# Side-chain preferences of a minibinder against a Bacteroidales DUF2958 protein

The starting design is an 88-residue helical minibinder that rests its second and third helices against a DUF2958 domain-containing protein from Bacteroidales, at a site formed mostly by loops. Every structure and binding outcome described here comes from prediction, and nothing has been measured.

Target sequence: MELLTEEIISKFENHPIGSQAGKGLEAEVLVKYFNPCGAGTWLITEAEREGDDWRLFGFCHIFEWEWGYLMLSDLEAIQLPFGLTIERDLYTTKRYVRDFISTDK

Starting design: PSPPEILEAVVAEIMKKVRKVMPELEAEVFQLRMRAIGRVIIEKVKQGNSEEEILAGVKEVASQFDDPKLHWALLREFSKELIRRLLQ

In silico complex, binder last:
Amino acid sequence: MELLTEEIISKFENHPIGSQAGKGLEAEVLVKYFNPCGAGTWLITEAEREGDDWRLFGFCHIFEWEWGYLMLSDLEAIQLPFGLTIERDLYTTKRYVRDFISTDK
Amino acid sequence: PSPPEILEAVVAEIMKKVRKVMPELEAEVFQLRMRAIGRVIIEKVKQGNSEEEILAGVKEVASQFDDPKLHWALLREFSKELIRRLLQ
Repeated sequence: MELLTEEIISKFENHPIGSQAGKGLEAEVLVKYFNPCGAGTWLITEAEREGDDWRLFGFCHIFEWEWGYLMLSDLEAIQLPFGLTIERDLYTTKRYVRDFISTDK
Repeated sequence: PSPPEILEAVVAEIMKKVRKVMPELEAEVFQLRMRAIGRVIIEKVKQGNSEEEILAGVKEVASQFDDPKLHWALLREFSKELIRRLLQ
């Protein structure tokens, strides 16, 4: 699955690094990436071009939720069993970081 | 029907069982996983891989989860039904 679309690129360009500073859990999630085989959820809130790549900032869960940076190419390079890769969540209607960490959904 | 339509139909059928054995939040995650696995199954069937080869790979994926026996039971049923429909 491709991790970028024209729609996602537009969201990234409108939300550069620092653009949601101070919002915390009220930050808008631009895209959710996830590991279909195990741990890994990435709620991307800001992004900026870095050469031919994207520097991403978001609220991420592997062992615990934490804010952090990663490169899009790092997600693209992950190879999982059965030919699986990191996926975009195409089905969520949630919008803000707080909505994704709620136990109600 | 197209392969993506077949995939969604099989996902919907298996989700009836999944919702009986998992809390809703876990069931939602499992549904996303079936869709991801199902897209790979579609490509492997298109490439001529056997059911036996495909199920071996799905079993390896199931072993990654907290309850590997439950996940394998559900994913095996999902995978067999999806393959069956893709080959019709």

Helix 2 of the binder supplies most of the interface. Its L25 touches target T103, L32 lies against target F34 and D89, and A36 sits by target P36 and E87. Binder R33 forms a hydrogen bond to the backbone of target P36, R35 leans on target Y91, and R39 makes a salt bridge with target E87.

Further along, binder I37, V40, I41 and K44 join I54, V58 and V61 of helix 3 around target F82. Binder F65, in the loop after helix 3, meets target C37. All edits are made in the binder, and each mutant is built from, and compared with, the best design so far.

## Contacts with target Y91, E87 and the C37 and F82 loops

The first mutant combines R35F/Q64M, and predicted binding is improved. Binder Q64 only grazes target C37 and P81, whereas methionine settles against both, a suitable match for two nonpolar side chains. F35 keeps the arginine's contact with target Y91, now through an aromatic ring. Elsewhere, binder E28 gains a salt bridge with target K94, while E60 leaves target P81. The gain cannot be assigned to either edit alone, and both are carried forward.

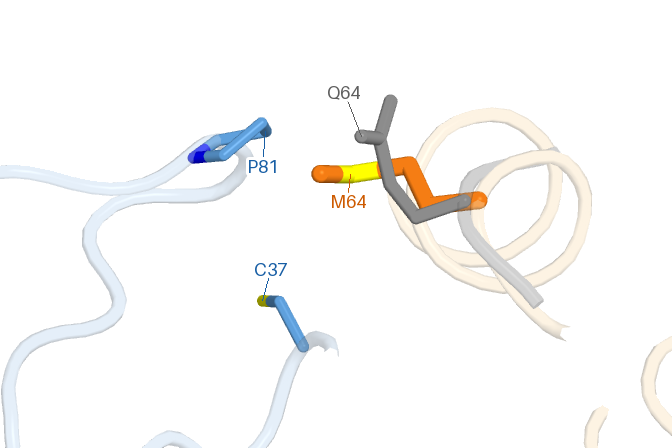
Q64M beside target C37 and P81, with the old side chain in gray, the new one in orange and target residues in blue. Each close-up shows one of several predicted models, with close polar atoms joined by dashes; the text counts only contacts that most of the models share.

With F35P, predicted binding is essentially unchanged. Proline still touches target Y91, although binder E28 loses its salt bridge and F65 loses a contact with target P36. Proline usually strains a helix, but no clear cost appears in this background. The best design so far keeps F35.

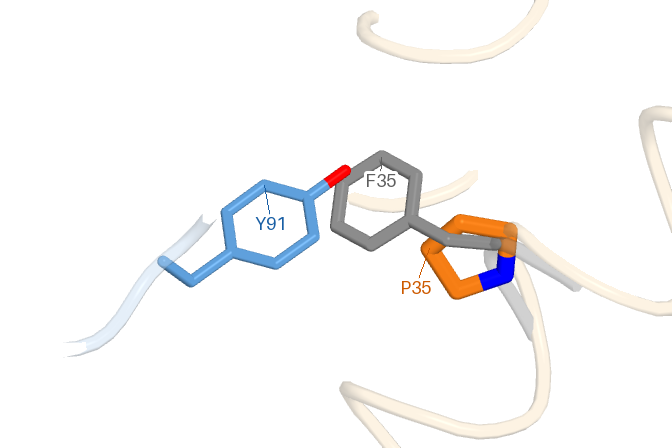
F35P beside target Y91.

I54V also leaves predicted binding about where it was. Valine is one carbon smaller than isoleucine and still reaches target F82, which suggests that the extra carbon adds little. I54 stays.

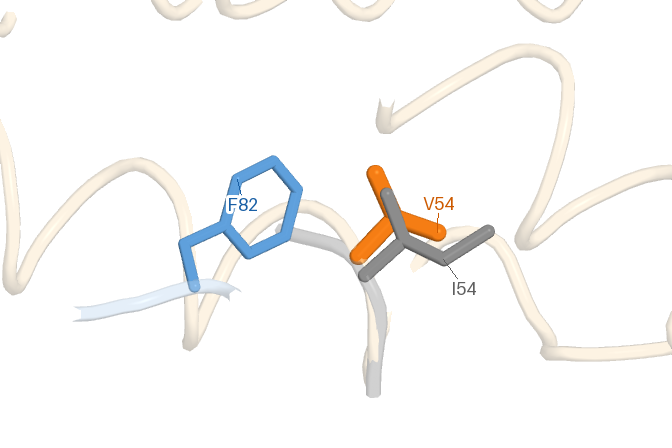
I54V next to target F82.

Predicted binding is reduced by R39E. The salt bridge with target E87 disappears, and the glutamate finds no lasting partner, though binder E60 returns to target P81. The edit both removes an attraction and places a negative charge near an acidic residue, and this mutant alone cannot separate the two effects. It is set aside.

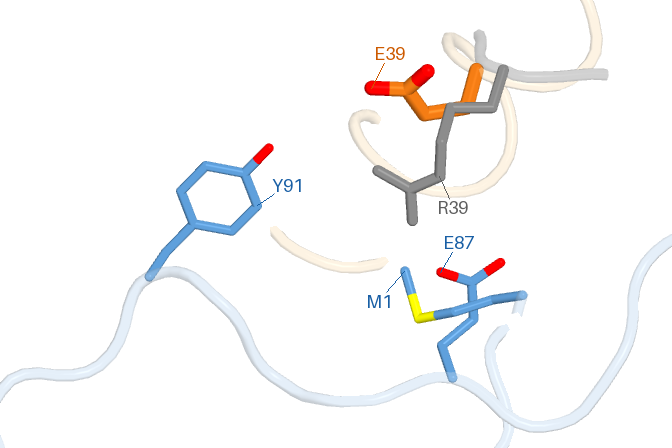
R39E with target M1, E87 and Y91.

The double mutant F35M/R39Y likewise shows reduced predicted binding. M35 maintains contact with target Y91, while Y39 gives up the salt bridge and only brushes that same tyrosine. New contacts elsewhere, including a hydrogen bond from binder R33 to the backbone of target G38, do not compensate. Losing the ring at position 35 or adding one at 39 could be responsible, and neither edit is kept.

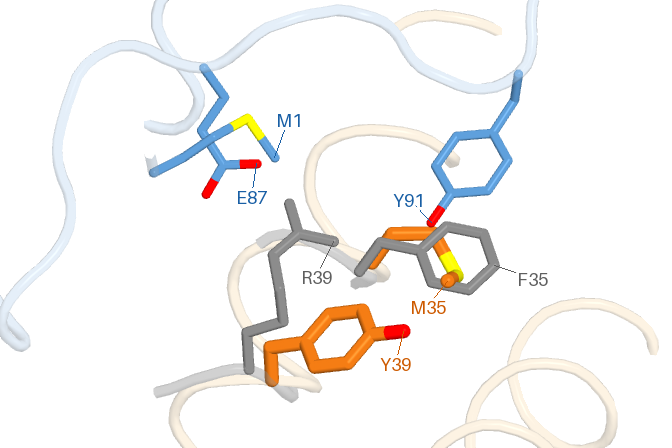
F35M/R39Y with target M1, E87 and Y91.

## Helix 2 along the target's strands and neighbouring loops

V29Q improves predicted binding. Valine makes no consistent contact here, but the longer glutamine forms a hydrogen bond with K32 on a target strand. Its amide oxygen is a natural acceptor for lysine, which plausibly explains the gain. Binder E60 and V61 also pick up target P81 and C37 respectively, and F65 trades target P36 for G38. V29Q joins the best design so far.

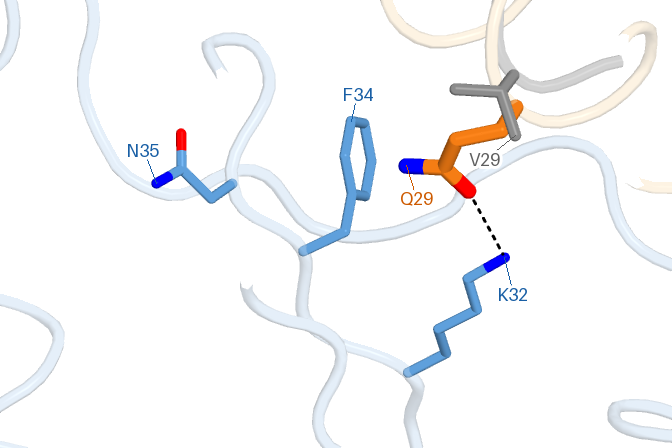
V29Q with target K32, F34 and N35.

For L25Y/I54M, predicted binding is reduced. Tyrosine fails to hold the contact that L25 makes with target T103. M54 still meets target F82, but binder V61 loses that ring, while I37 gains target L84. The cost could arise at either end of the interface, and both edits are dropped.

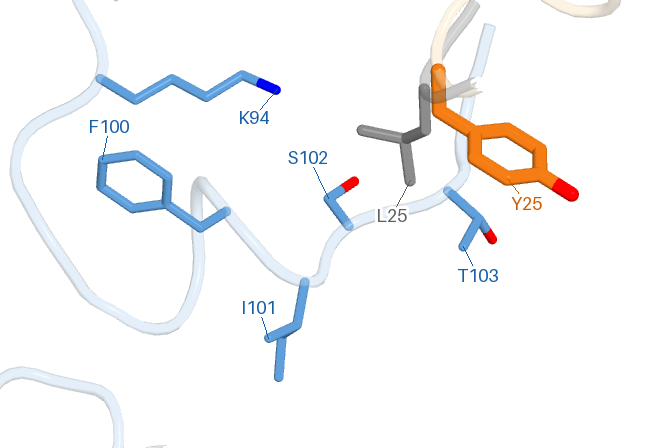
L25Y with target K94 and F100 to T103.

L32Y/A36R greatly reduces predicted binding. Before the edits, L32 lies among target F34, D89 and Y91, and A36 fits against target P36 and E87. Afterwards the binder cannot be placed reliably, so no new contacts can be described. Crowding is a reasonable inference, since both side chains grow and they sit one helical turn apart on the binding face. The pair is rejected.

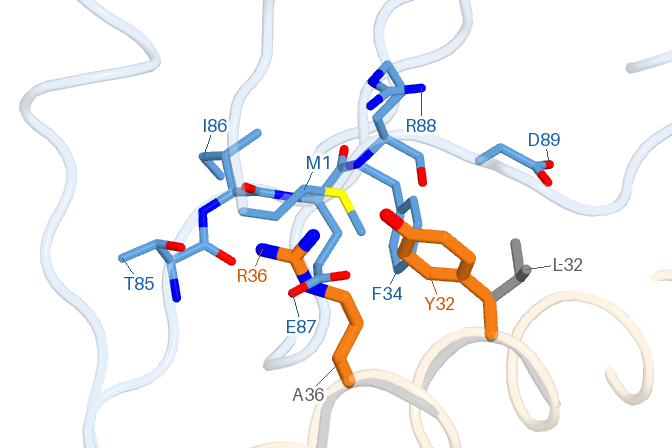
L32Y/A36R laid onto the earlier design's pose, with target residues including F34, E87 and D89.

In the L32W/I54V mutant, predicted binding is again sharply reduced. Tryptophan retains the leucine's partners and adds target T92, V54 remains on target F82, and binder R33 gains target G38, so the contacts do not explain the loss. Because I54V alone was neutral in an earlier background, L32W is the likelier cause, perhaps through the poor fit of a large, rigid ring. Neither edit is retained.

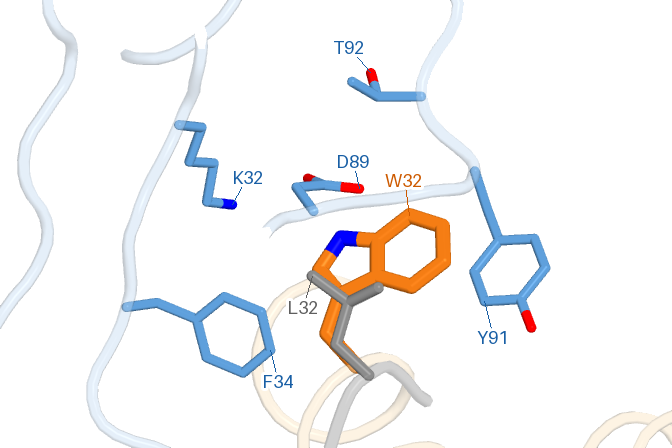
L32W among target K32, F34, D89, Y91 and T92.

When F35P is repeated, now in the presence of Q29, predicted binding is reduced. This time proline loses the contact with target Y91 that it preserved before. The two results together suggest that this contact matters, and they show that tolerance of an edit can depend on the surrounding sequence. F35 remains.

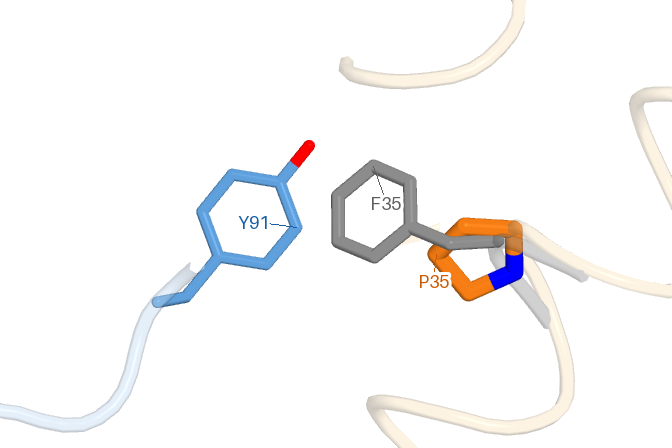
F35P in the Q29 background, beside target Y91.

## Around target P36, C37 and F82

I37Y reduces predicted binding. Isoleucine belongs to the cluster around target F82, whereas tyrosine instead touches target P36 and L84 and forms a hydrogen bond to the P36 backbone. That bond apparently does not repay the lost hydrophobic contact or the added bulk, and I37 is kept.

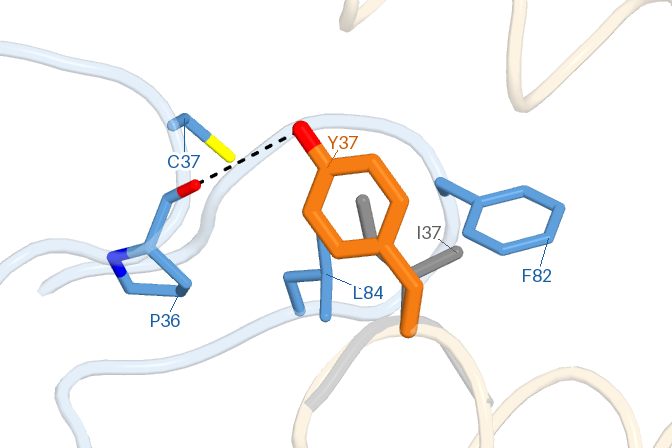
I37Y with target P36, C37, F82 and L84.

Predicted binding is little changed by V40R. Arginine preserves the valine's contacts with target F82 and L84, adds target G83 and donates a hydrogen bond to the F82 backbone. Its aliphatic stem can probably stand in for valine, while the cost of confining a flexible, charged side chain may offset the new bond. V40 stays.

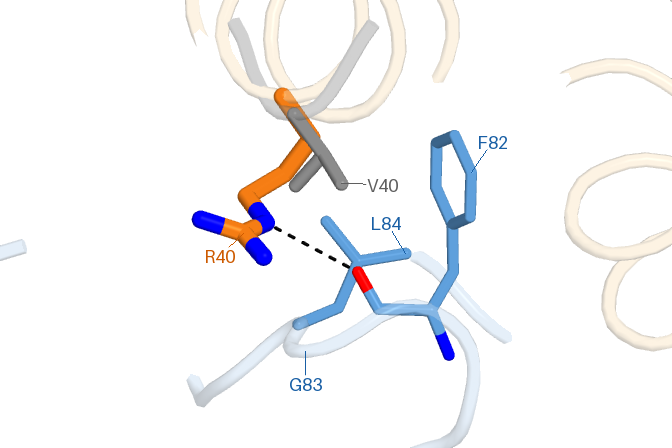
V40R beside target F82, G83 and L84.

With R33Q, predicted binding is improved. In the best design so far, R33 simply rests on target P36. Glutamine keeps that contact, adds target F34 and forms hydrogen bonds with the backbone of target N35 and G38. A compact amide that can both donate and accept seems well suited to this loop. Binder Q29 also gains a hydrogen bond to target T41, and E24 reaches target T103. R33Q is carried forward.

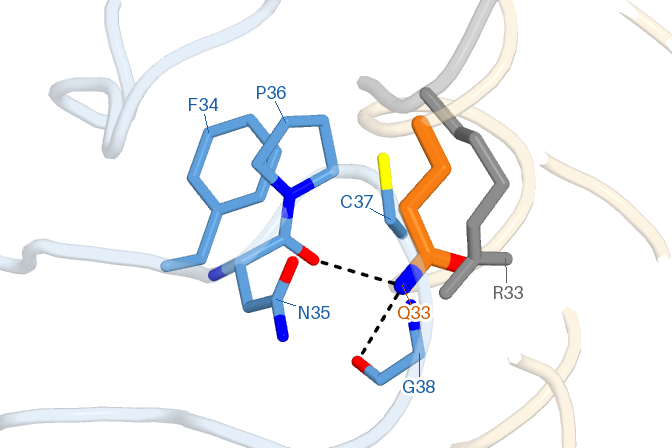
R33Q with target F34, N35, P36, C37 and G38.

M64V brings a large reduction in predicted binding. Methionine spans target C37 and P81, but the short, branched valine scarcely reaches C37. At the far end of the interface, binder E24 loses target T103 and L25 loses target I101 and S102, so the long side chain may help seat the whole binder. M64 is retained.

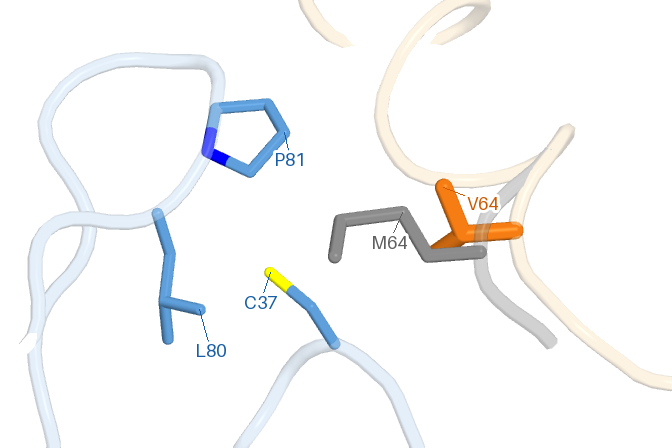
M64V with target C37, L80 and P81.

## The ends and middle of helix 2

Predicted binding is strongly reduced for L25Q/K44Y. L25 lies along target I101, S102 and T103, and glutamine exchanges this for a hydrogen bond to the backbone of target F100. Binder E24 also loses target T103. Y44 keeps the lysine's contact with target F82 and adds a hydrogen bond to its backbone. The lost packing points toward L25Q, although neither edit is tested alone. Both are discarded.

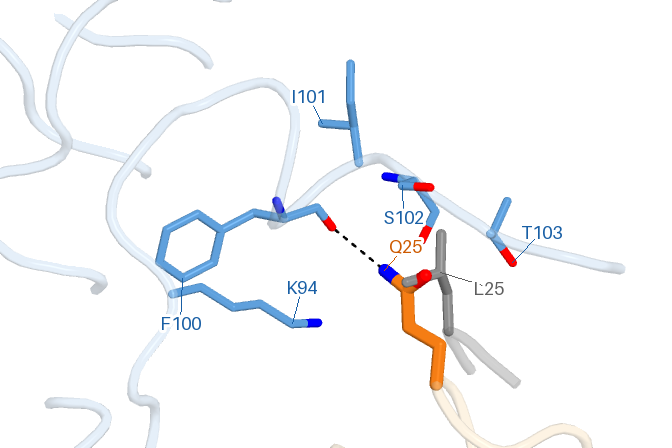
L25Q with target K94 and F100 to T103.

R39G leaves predicted binding roughly unchanged. Glycine loses the salt bridge with target E87 and replaces it with nothing, so the bridge appears dispensable in this background. The earlier cost of R39E is therefore more plausibly due to charge repulsion than to the missing arginine. The best design so far keeps R39.

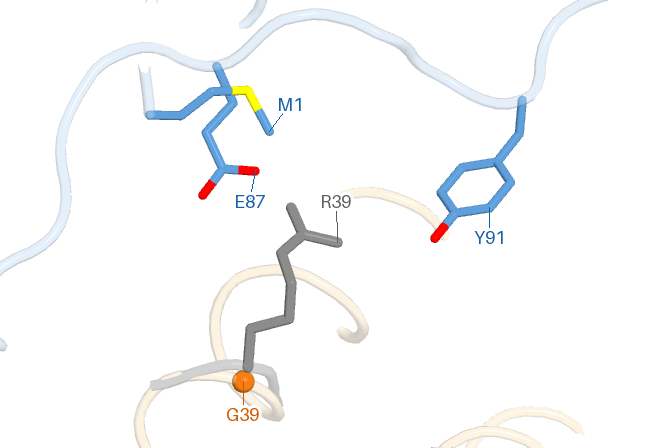
R39G with target M1, E87 and Y91.

After Q29R, predicted binding is greatly reduced. Q29 forms hydrogen bonds with target K32 and T41, whereas the mutant has no dependable modelled arrangement on the target. Arginine would bring extra length and a positive charge toward the lysine, and its side chain cannot act as an acceptor, which may explain the result. Q29 stays.

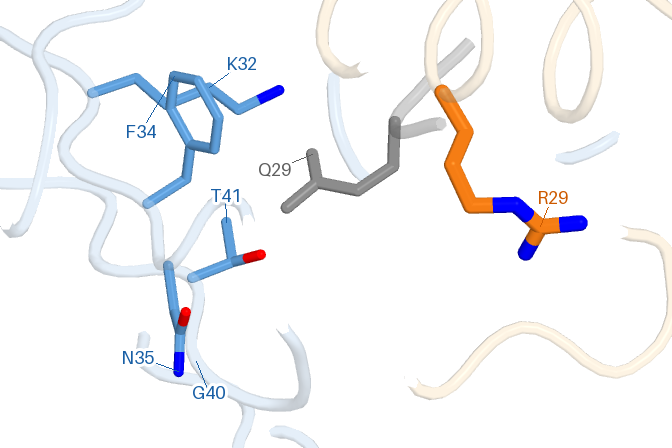
Q29R with target K32, F34, N35, G40 and T41.

K44Q has no appreciable effect on predicted binding. Glutamine lies against target F82 as lysine does, suggesting that this contact uses the side chain's methylene groups and has little need of its charge. The edit is not adopted.

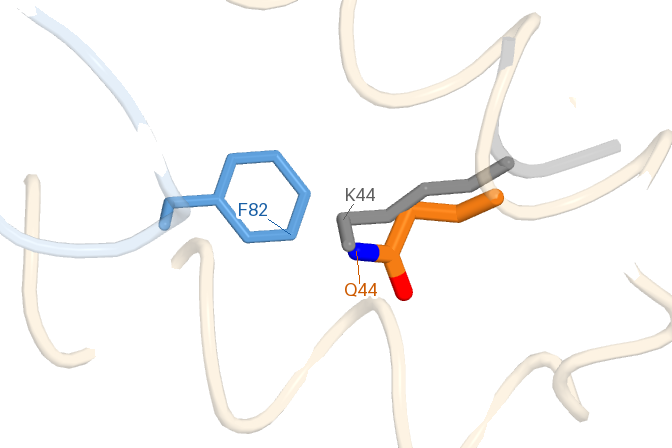
K44Q next to target F82.

L32D/A36M gives reduced predicted binding. Aspartate still touches target F34, but it loses target Y91 and puts a negative charge close to target D89. M36 keeps the alanine's partners and adds target F34, while binder M64 gains target L80. Repulsion and lost packing at position 32 offer a likely explanation, though the bulk of M36 may contribute. Neither edit is kept.

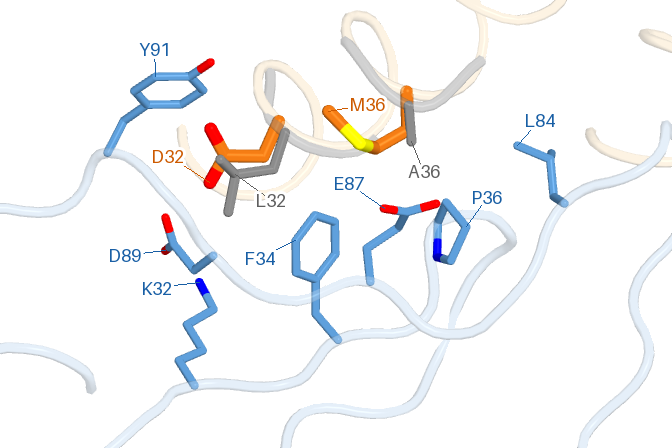
L32D/A36M with target residues including F34, P36, E87, D89 and Y91.

## The interface as a whole

The best design overall carries V29Q/R33Q/R35F/Q64M. Its predicted binding is greatly improved over the starting design, and its interface is modelled with confidence.

Final design: PSPPEILEAVVAEIMKKVRKVMPELEAEQFQLQMFAIGRVIIEKVKQGNSEEEILAGVKEVASMFDDPKLHWALLREFSKELIRRLLQ

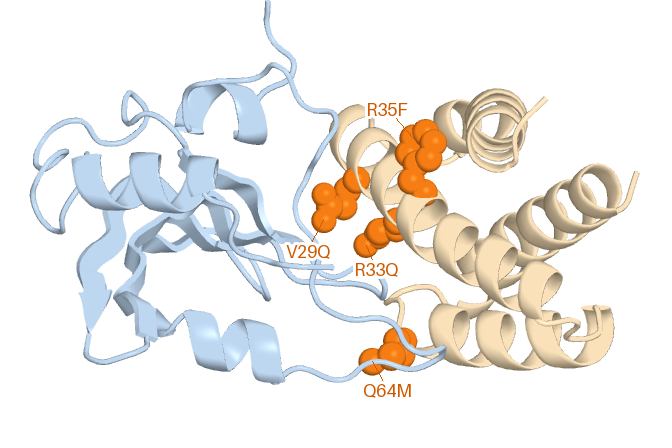
The final complex, with the target in pale blue, the binder in pale orange and side chains that differ from the start as orange spheres.

The predictions favor neutral amides at binder positions 29 and 33, where Q29 pairs with target K32 and T41, and Q33 with the backbone of target N35 and G38. Around them they favor nonpolar side chains of suitable size: leucine at 25 along target I101 to T103, leucine at 32 against target F34, phenylalanine at 35 on target Y91, isoleucine at 37 in the cluster around target F82, and a long methionine at 64 across target C37 and P81. Alanine is the safest choice at 36, although the evidence there, as at 25 and 32, comes from paired edits.

Binder positions 39, 40, 44 and 54 are more permissive, each accepting a substitution with little predicted change. The predictions argue against acidic residues facing target E87 or D89, arginine facing target K32, large aromatics at binder positions 25, 32 and 37, proline at 35 and a short side chain at 64. They also give no support for gaining a hydrogen bond at the expense of existing hydrophobic packing.